We start with a minibinder of 75 residues, folded into three helices that all lie against its target, the ribosomal processing cysteine protease Prp from Bacillota.

Here is the target sequence: MIKATIYHNSRKQLCGYCISGHAGFAQKGEDIVCAAVSILAINTVNAIEQLTTTHFHCNANEQKGGYLKIILSDAEKGINHDTELLLKAMVMGLEDLSKEYKKYIRLNYEEV

And here is the starting design: SRFLELLARSFQAAFRNMDPNNPARAAEAAIDILERYIEKLRDRIDDDDEDLIEFVVSNLESNIDVLKELIEELS

The predicted pose of the binder on its target:
Amino acid sequence: MIKATIYHNSRKQLCGYCISGHAGFAQKGEDIVCAAVSILAINTVNAIEQLTTTHFHCNANEQKGGYLKIILSDAEKGINHDTELLLKAMVMGLEDLSKEYKKYIRLNYEEV
Amino acid sequence: SRFLELLARSFQAAFRNMDPNNPARAAEAAIDILERYIEKLRDRIDDDDEDLIEFVVSNLESNIDVLKELIEELS
């Protein structure tokens, strides 16, 4: 089961995410979903780094099925348009995956 | 960048655990997912956001090319 948590601030702006996979790629549907989720999540943080001035904290660990957590710095001051758009684009993809592959990915939202 | 290294390790892990009789099929399915996602991104481009979204699309297309090369190596 892939777990994806989307973080938002008190203004309802997206301000981070946490993706955790696991070692159970033995099932056919999990390998497809894991590849897609990894691409969406990693390309999003790469785009934030390359195209925006937004700073973030990143915790990544490939042990125990993979872990990636991104938290934008100073999110309470507001999230710029470009960073928010990049996060919204990623979330659109994750929502579609969670609807299509319900057995393999759980998507939830948390306020930080 | 460190993020591209994380992506490469994720692909290596995924392919090690894929169906050993037909590992290319999982990569083909991942390509289909990414191509549909690119279509949705392009359908939602505002004129002001075009450069940002095309950067994301360009990266996704590069990932698709990597998957296509892996399919050739696995076939």
């Amino acid at each position: 089961m892939i777990k994806a948590t989307i973080y938002h601030n008190s203004r309802k702006q997206l301000c981070g995410y946490c993706i955790s996979g696991h070692a159970g790629f033995a099932q056919k549907g999990e390998d497809i979903v894991c590849a897609a989720v990894s691409i969406l999540a990693i390309n999003t943080v790469n785009a934030i780094e390359q195209l925006t001035t937004t700073h973030f904290h990143c915790n990544a660990n490939e042990q125990k099925g993979g872990y990636l957590k991104i938290i934008l710095s100073d999110a309470e001051k507001g999230i710029n348009h470009d960073t928010e758009l990049l996060l919204k684009a990623m979330v659109m993809g994750l929502e579609d995956l969670s609807k299509e592959y319900k057995k393999y990915i759980r998507l939830n939202y948390e306020e930080v | 960048s460190r993020f591209l290294e994380l992506l490469a390790r994720s692909f290596q892990a995924a392919f090690r655990n894929m169906d050993p009789n037909n590992p290319a099929r999982a990569a083909e399915a991942a390509i289909d997912i990414l191509e549909r996602y690119i279509e949705k991104l392009r359908d939602r481009i505002d004129d002001d956001d075009e450069d940002l979204i095309e950067f994301v699309v360009s990266n996704l297309e590069s990932n698709i090319d990597v998957l296509k090369e892996l399919i050739e190596e696995l076939s």

Every structure and outcome we discuss is computed, and none has been confirmed by experiment.

The binder's first helix sets Phe3 against the target's Val45, Glu49 and Phe56, and Leu7 and Phe11 against its Ile39. The second helix fits Tyr37 among target Leu40, Ala89, Met92 and Gly93, while its Arg36 and Lys40 pair with target Glu100 and Asp96. The third brings Leu52 and Ile53 to the target's Leu85, and Phe55 to its Ala47, Gln50 and Leu51. Each candidate makes swaps in the best binder so far, which we call the template, and is compared with it.

Our first candidate, Leu6Met+Met18Leu, is predicted to be a better binder than the starting template. Binder Leu6 rests against target Ala60; the longer, more flexible methionine keeps that contact and also reaches the target's Ile42 and Leu68. Leu18, meanwhile, only grazes target Asp31, where methionine sat more closely. The extra nonpolar contact at position 6 is a plausible reason for the gain, though the swaps come as a pair. Both go into the template.

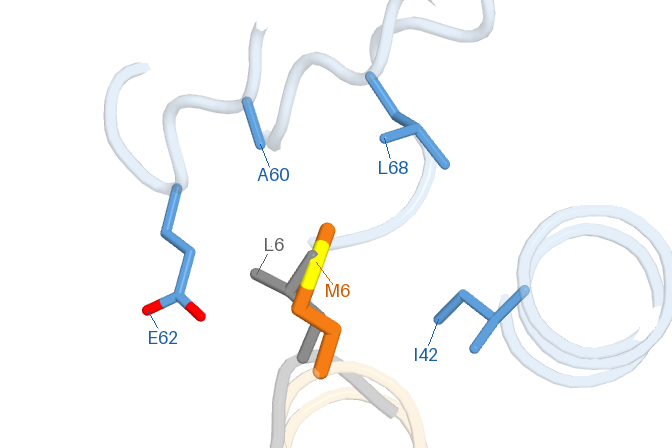
Leu6Met, with the old side chain in gray, the new one in orange, and target Ile42, Ala60, Glu62 and Leu68 in blue. These views use one predicted model apiece and draw its polar contacts as dashes; a bond that most other predictions lack is treated as absent in the text.

Arg9His+Leu41Glu on the binder: predicted binding is far down against the template. This candidate cannot be placed reliably on the target, so we reason from the old contacts. Binder Arg9 forms a salt bridge with target Glu62, which a shorter, mostly neutral histidine is unlikely to keep. Binder Leu41 lies against target Ala89 and Met92, nonpolar company that probably suits a carboxylate poorly. We keep neither swap.

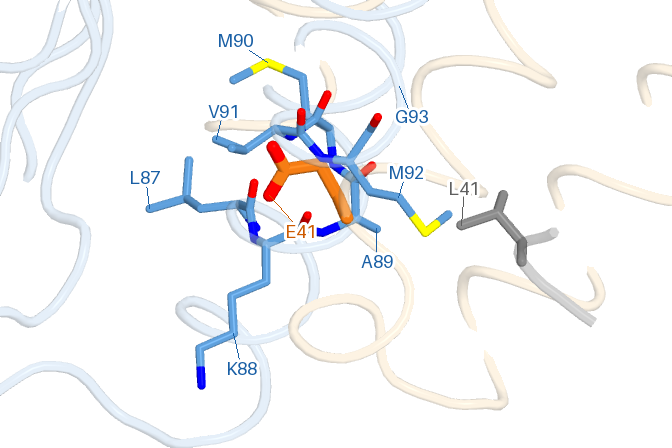
Leu41Glu, laid onto the template's pose, beside the target stretch from Leu87 to Gly93.

With Glu39Pro+Phe55Leu introduced, the modelled affinity falls sharply, and the template stays. Again the bound arrangement is uncertain. Binder Glu39 has no consistent partner on the target, but it sits within the second helix, where proline would remove a backbone hydrogen bond and could bend the scaffold. Leucine at 55 offers less surface than the ring did to target Ala47, Gln50 and Leu51, but we cannot separate its effect from the proline's.

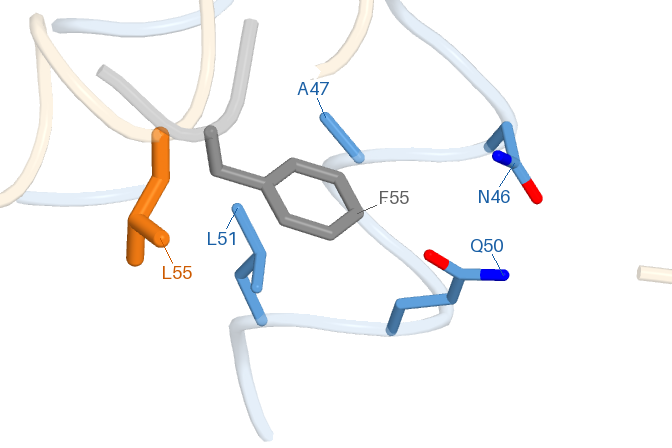
Phe55Leu beside target Asn46, Ala47, Gln50 and Leu51.

Once Asn17Val+Ile33Arg is introduced, the predicted interaction weakens greatly, leaving no trustworthy picture of the complex. In the template, binder Asn17 hydrogen-bonds to the backbone of target Gly24, which a valine side chain cannot do. Binder Ile33 nestles against target Leu97 and Tyr101, and arginine would probably force a long, charged group into that hydrophobic spot. We drop both.

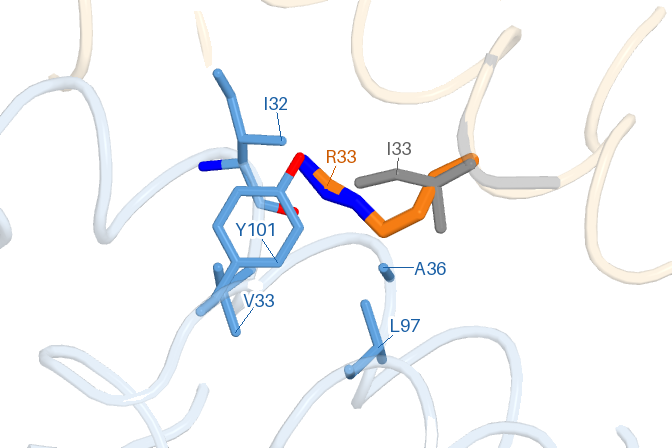
Ile33Arg, laid onto the template's pose, with target Ile32, Val33, Ala36, Leu97 and Tyr101.

The Tyr37Arg+Phe55Leu candidate is computed to be a far worse binder than the template, and we set it aside. Its position on the target is unresolved. Binder Tyr37 normally lays its ring among target Leu40, Ala89, Met92 and Gly93 and hydrogen-bonds to the Ala89 backbone. Arginine can donate hydrogen bonds too, but its charge is presumably costly to bury here. The smaller side chain at 55 may also contribute.

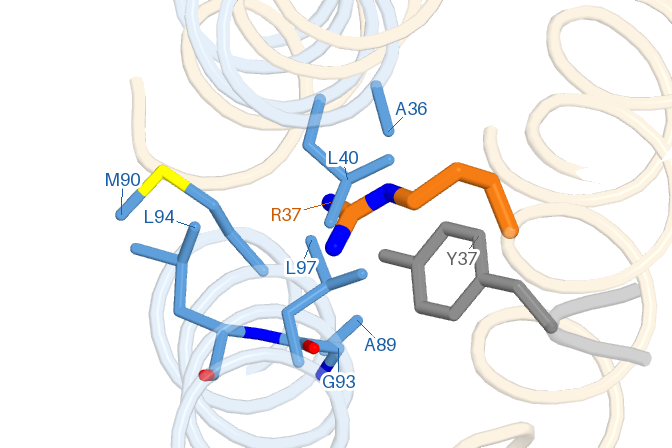
Tyr37Arg, laid onto the template's pose, among target residues including Leu40, Ala89, Met90 and Gly93.

Leu52Asp+Phe55Leu on the binder: expected binding is steeply down, with no dependable structure, so the template holds. Binder Leu52 sits among the target's Leu51, Leu85 and Leu86, next to its Asp82. Aspartate would give up that hydrophobic fit and bring one negative charge toward another. Notice that Phe55Leu has come each time with a potentially disruptive partner, so these losses say little about it alone.

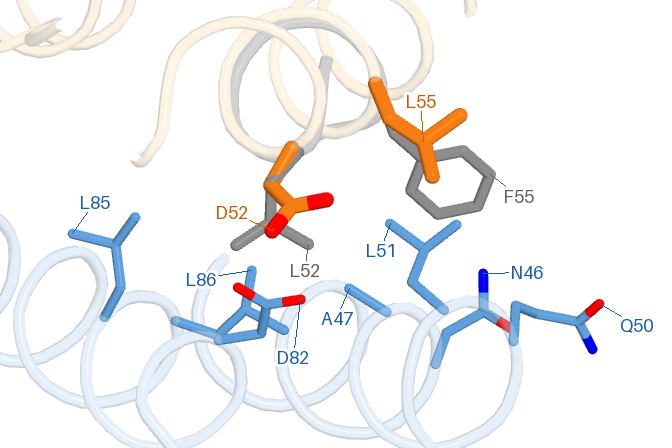
Leu52Asp+Phe55Leu, laid onto the template's pose, with target residues including Leu51, Asp82, Leu85 and Leu86.

With Arg9His+Leu60Asn introduced, the predicted affinity falls. Binder Leu60 only brushes target Ile39 and Asn43, and asparagine gains a hydrogen bond to the latter. But His9 loses the salt bridge to target Glu62, and its helix loosens: binder Phe3 leaves target Val45, and binder Met6 leaves target Ala60 and Leu68. The new hydrogen bond apparently does not make up for the losses, and neither swap is kept.

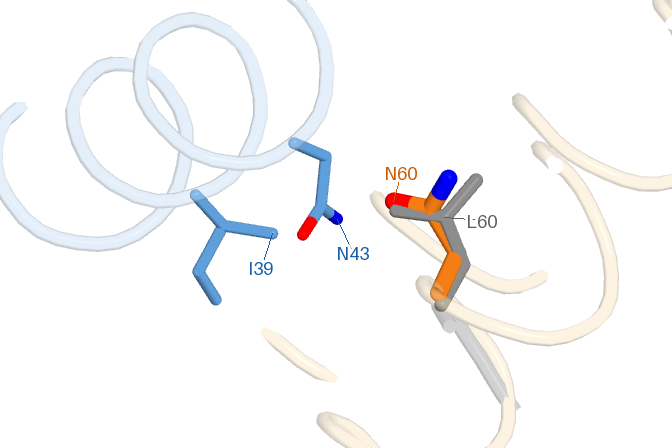
Leu60Asn beside target Ile39 and Asn43.

Once Leu7Phe+Asp49Ala is introduced, the modelled interaction weakens, and we stay with the template. Phenylalanine at 7 meets the same target residues as leucine, Ile39 and Ile42, so its bulk finds no new partner. Alanine at 49 removes a like charge near target Asp82, but it also gives up a hydrogen bond to the target's His81 and most of the contact with its Leu85. Binder Ile53 slips off that leucine as well. Those losses may outweigh the electrostatic relief.

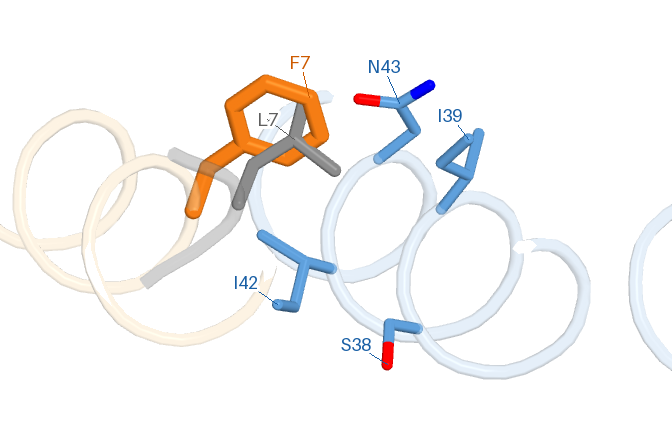
Leu7Phe beside target Ser38, Ile39, Ile42 and Asn43.

The Leu18Gln+Phe55Glu candidate is predicted to be a far better binder than the template. Glutamine at 18 skims target Asp31, just as leucine did. Glutamate at 55 keeps the contact with target Leu51 but lets go of Ala47 and Gln50. The gains appear along the first helix, where binder Phe3, Phe15 and Asn17 pick up target Asn46, Ala35 and Phe25, respectively. Perhaps removing the ring lets the binder settle differently, but the local contacts do not explain so large a gain. Both swaps join the template.

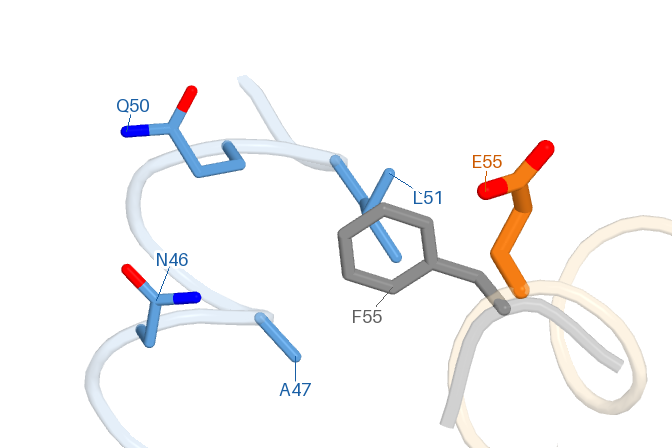
Phe55Glu beside target Asn46, Ala47, Gln50 and Leu51.

Ala14Val+Lys40Arg on the binder: computed binding is down against this new template, which we keep. Arginine at 40 does what lysine did, leaning on target Met92 and pairing with target Asp96. Binder Ala14 lies just within reach of the target's Gly24, Ala26, Asp31, Cys34 and Ala35, and valine presses against that Asp31. A branched side chain may nudge the first helix here, which would fit binder Arg9 and Ala13 losing their packing against target Glu62 and Ala23.

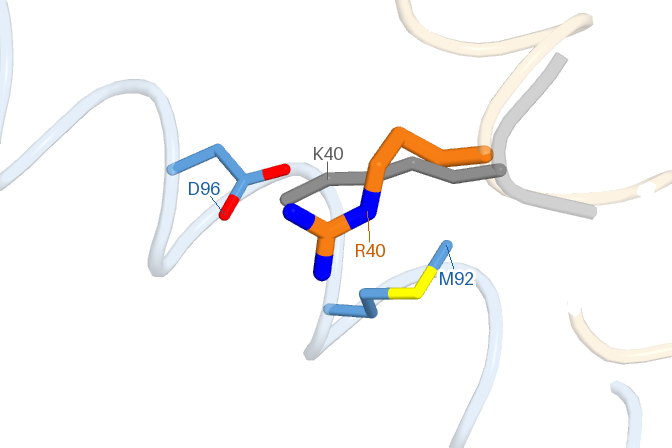
Lys40Arg beside target Met92 and Asp96.

With Asn22Asp+Glu28Leu introduced, the expected affinity falls, and both swaps are dropped. Binder position 22 is in a loop and position 28 is in the second helix, and neither engages the target consistently, before or after. The contacts leave this result unexplained.

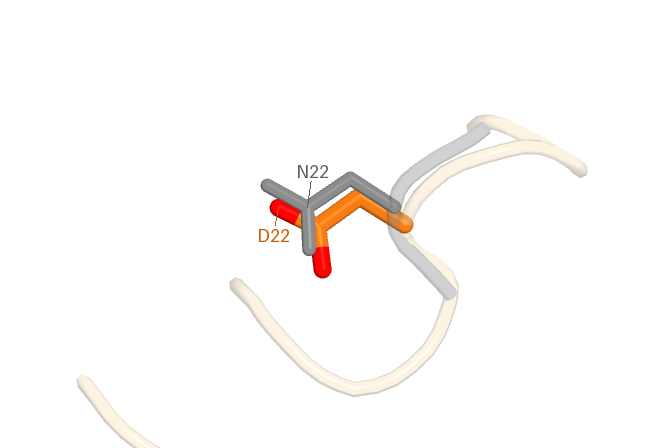
Asn22Asp, with the template laid onto the new pose and no target residue near enough to draw.

Once Phe11Met+Tyr37Phe is introduced, the predicted interaction persists about unaltered. Phenylalanine at 37 keeps the ring's contacts with target Leu40, Ala89, Met92 and Gly93, but loses the backbone hydrogen bond. Methionine at 11 trades target Ile39 for Phe25 and Ala35, and binder Phe3 changes partners too. This suggests that the ring at 37 matters more than its hydroxyl, although one swap could be offsetting the other. With no clear gain, the template stays.

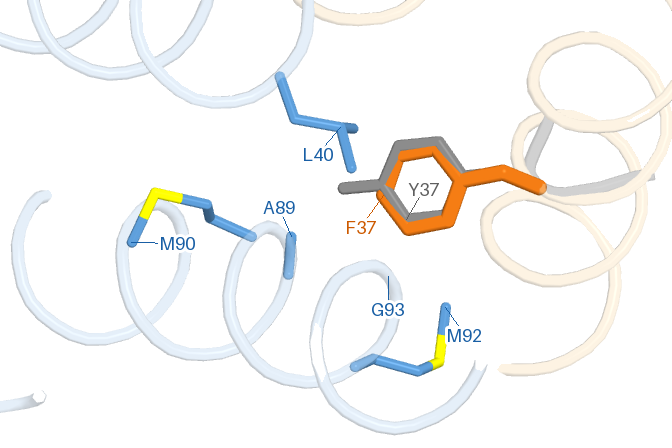
Tyr37Phe among target Leu40, Ala89, Met90, Met92 and Gly93.

The Phe3Lys+Ala13Val candidate is modelled as a worse binder than the template. Binder Phe3 covers a partly hydrophobic patch made of target Val45, Asn46, Glu49, Phe56 and Cys58, and lysine finds no lasting hold there. Valine at 13 loses alanine's contact with target Ala23, while binder Leu7 comes away from target Ser38 and Ile39. The first helix seems less well seated, and we keep neither swap.

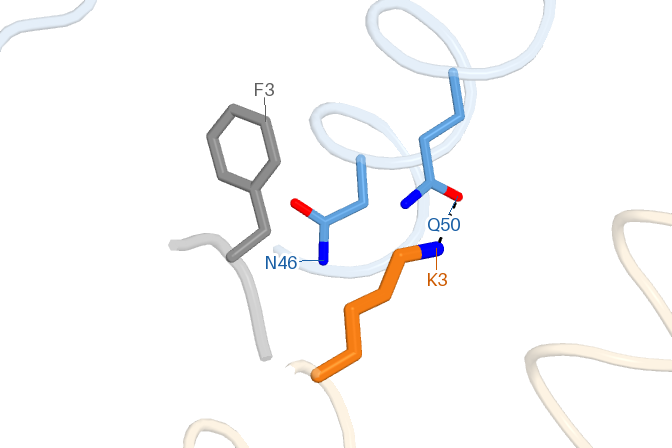
Phe3Lys, with the template laid onto the new pose, near target Asn46 and Gln50.

Phe15Leu+Gln18Pro on the binder: predicted binding is far down, so the template is unchanged. Leucine at 15 no longer reaches target Ala35 as the ring did, and proline at 18 loses glutamine's faint contact with target Asp31. Proline may also distort the end of the first helix. The effects extend well along it, with binder Phe3 leaving target Asn46 and binder Leu7 leaving target Ser38 and Ile39.

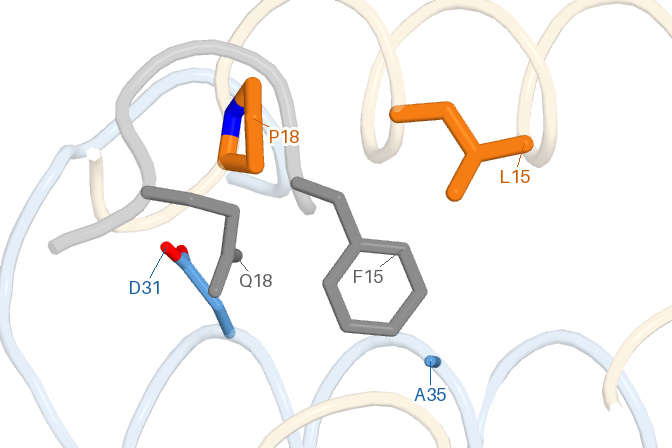
Phe15Leu+Gln18Pro near target Asp31 and Ala35.

With Ser10Leu+Tyr37His introduced, the computed affinity falls. Histidine at 37 keeps the hydrogen bond to the backbone of target Ala89, but its smaller, more polar ring no longer fits snugly against that residue. At binder position 10, a serine lightly touching target His22, Ala23, Ser38 and Ile42 becomes a leucine resting on Ala23. It may act as a wedge, since binder Ala13, Phe15 and Asn17 lose contacts even as other first-helix residues gain some. Neither swap goes forward.

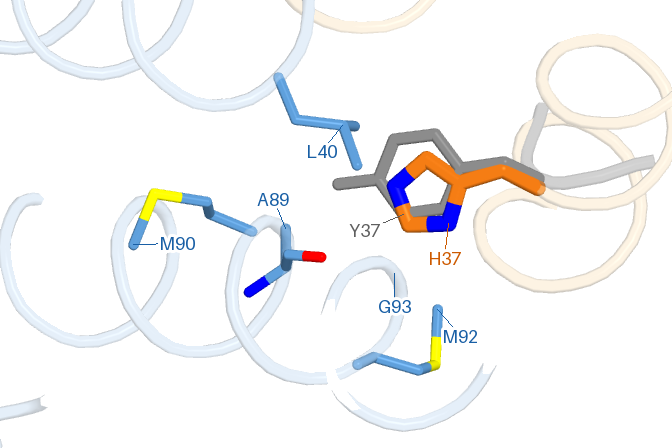
Tyr37His among target Leu40, Ala89, Met90, Met92 and Gly93.

Once Arg36Phe+Asp49Asn is introduced, the modelled interaction weakens severely, and the complex is too uncertain to read. Phenylalanine cannot replace the salt bridge from binder Arg36 to target Glu100, which is one likely cost. Asparagine at 49 should ease repulsion from target Asp82, but might alter the hydrogen bond to target His81. We cannot divide the loss between them, and we discard both.

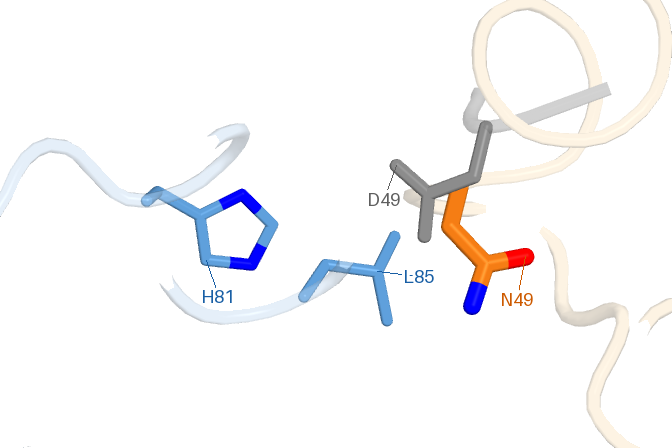
Asp49Asn beside target His81 and Leu85.

The Gln18Leu+Asn59Asp candidate is predicted to be a better binder than the template. Where glutamine only skimmed target Asp31, the restored Leu18 lies against the target's Phe25, Gln27 and Asp31. Binder Phe11 and Ala14 also close onto that Phe25, while binder Phe3 releases target Val45, Asn46 and Phe56. At 59, aspartate keeps a light touch on target Asn43 and loses the one on Asn46. A hydrophobic cluster around target Phe25 may explain the gain, but Leu18 lacked these closer contacts in an earlier template, so context seems to matter. Both swaps are carried forward.

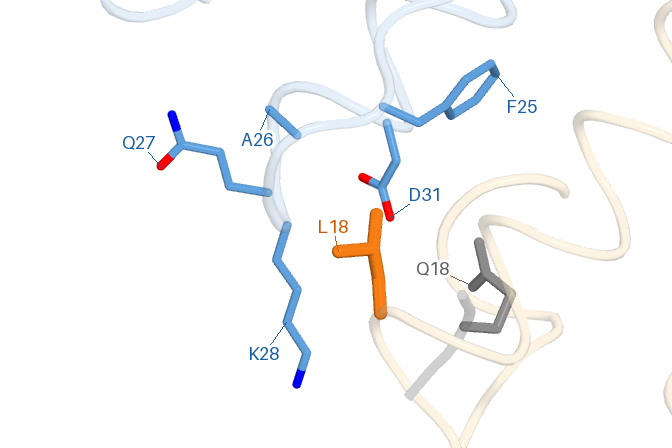
Gln18Leu beside target Phe25, Ala26, Gln27, Lys28 and Asp31.

Gln12Arg+Tyr37His on the binder: expected binding is sharply down, and the template stands. Position 12 has no regular target partner with either side chain. Binder Tyr37 now hydrogen-bonds to the backbones of target Ala89 and Met90; histidine keeps only the Ala89 bond and again loses the snug fit against that residue. Binder Phe15 and Leu18 also part from target Asp31 and Gln27, respectively. Both candidates with His37 have lost ground, which suggests a preference for a larger, less polar ring.

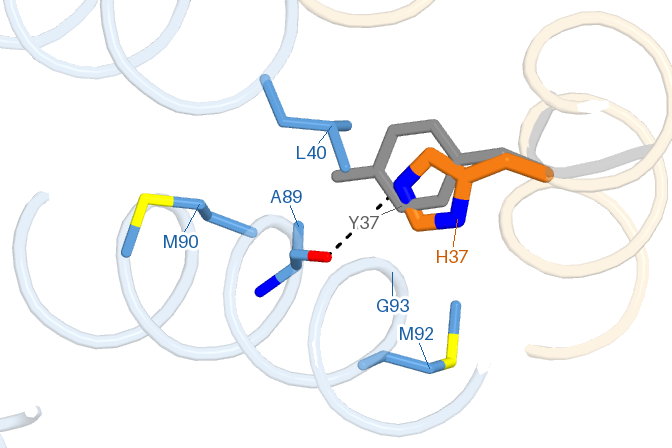
Tyr37His with target Leu40, Ala89, Met90, Met92 and Gly93 around it.

With Asn17Ala+Asp48Glu introduced, the predicted affinity falls a long way, and we keep neither swap. Binder position 48 stays clear of lasting contact either way. Alanine at 17 meets target Phe25, whereas asparagine has no settled partner in this template. However, binder Phe11 and Phe15 both lose that ring, and Phe15 also loses target Asp31. A methyl group is probably a poor exchange for those aromatic contacts.

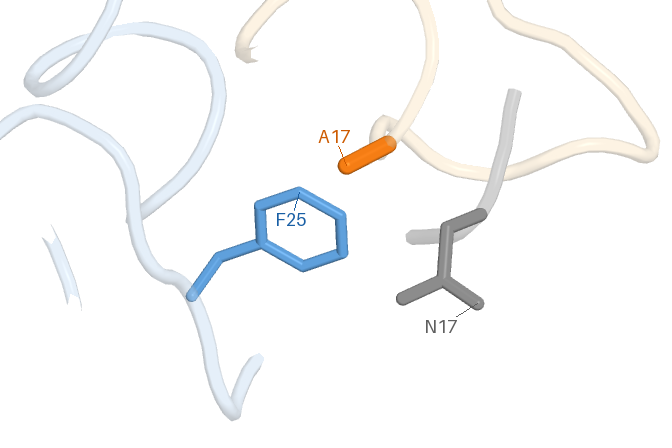
Asn17Ala, with the template laid onto the new pose, beside target Phe25.

The best design overall is therefore the template that came from Gln18Leu+Asn59Asp. It differs from the start by Leu6Met+Met18Leu+Phe55Glu+Asn59Asp, is predicted to bind far better, and has a confidently modelled interface.

Here is its sequence: SRFLEMLARSFQAAFRNLDPNNPARAAEAAIDILERYIEKLRDRIDDDDEDLIEEVVSDLESNIDVLKELIEELS

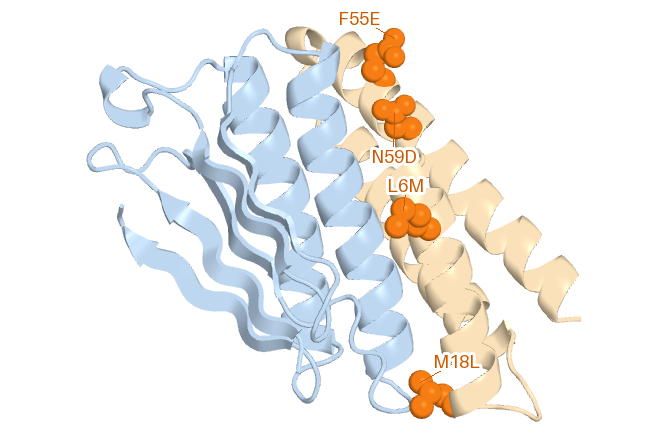
The whole final complex, with the target in pale blue, the binder in pale orange and the side chains that differ from the start as orange spheres.

So what does this target want from a binder? Bearing in mind that every swap came with a partner, the predictions favor a hydrophobic core on the second helix: tyrosine, or perhaps phenylalanine, at 37 against target Leu40, Ala89, Met92 and Gly93, flanked by the binder's aliphatic Ile33 and Leu41. Beside it, they favor positive side chains at 36 and 40, facing target Glu100 and Asp96. On the third helix, they favor Leu52 in the target's leucine patch, Asp49 at target His81, and, in the combinations tried, acidic residues at 55 and 59.

On the first helix, the predictions favor Phe11, a small Ala14, Phe15 and Leu18 gathered around target Phe25, with the binder's nonpolar Phe3 and Leu7 on target Ile42. The front of this helix changes partners readily, and binder Met6 ends up without its early contacts. What the predictions suggest avoiding is charge at binder positions 33, 37, 41 and 52, histidine at 9 or 37, proline within the helices, and extra bulk at 10, 13 and 14, where small side chains seem to let the helix lie close to the target.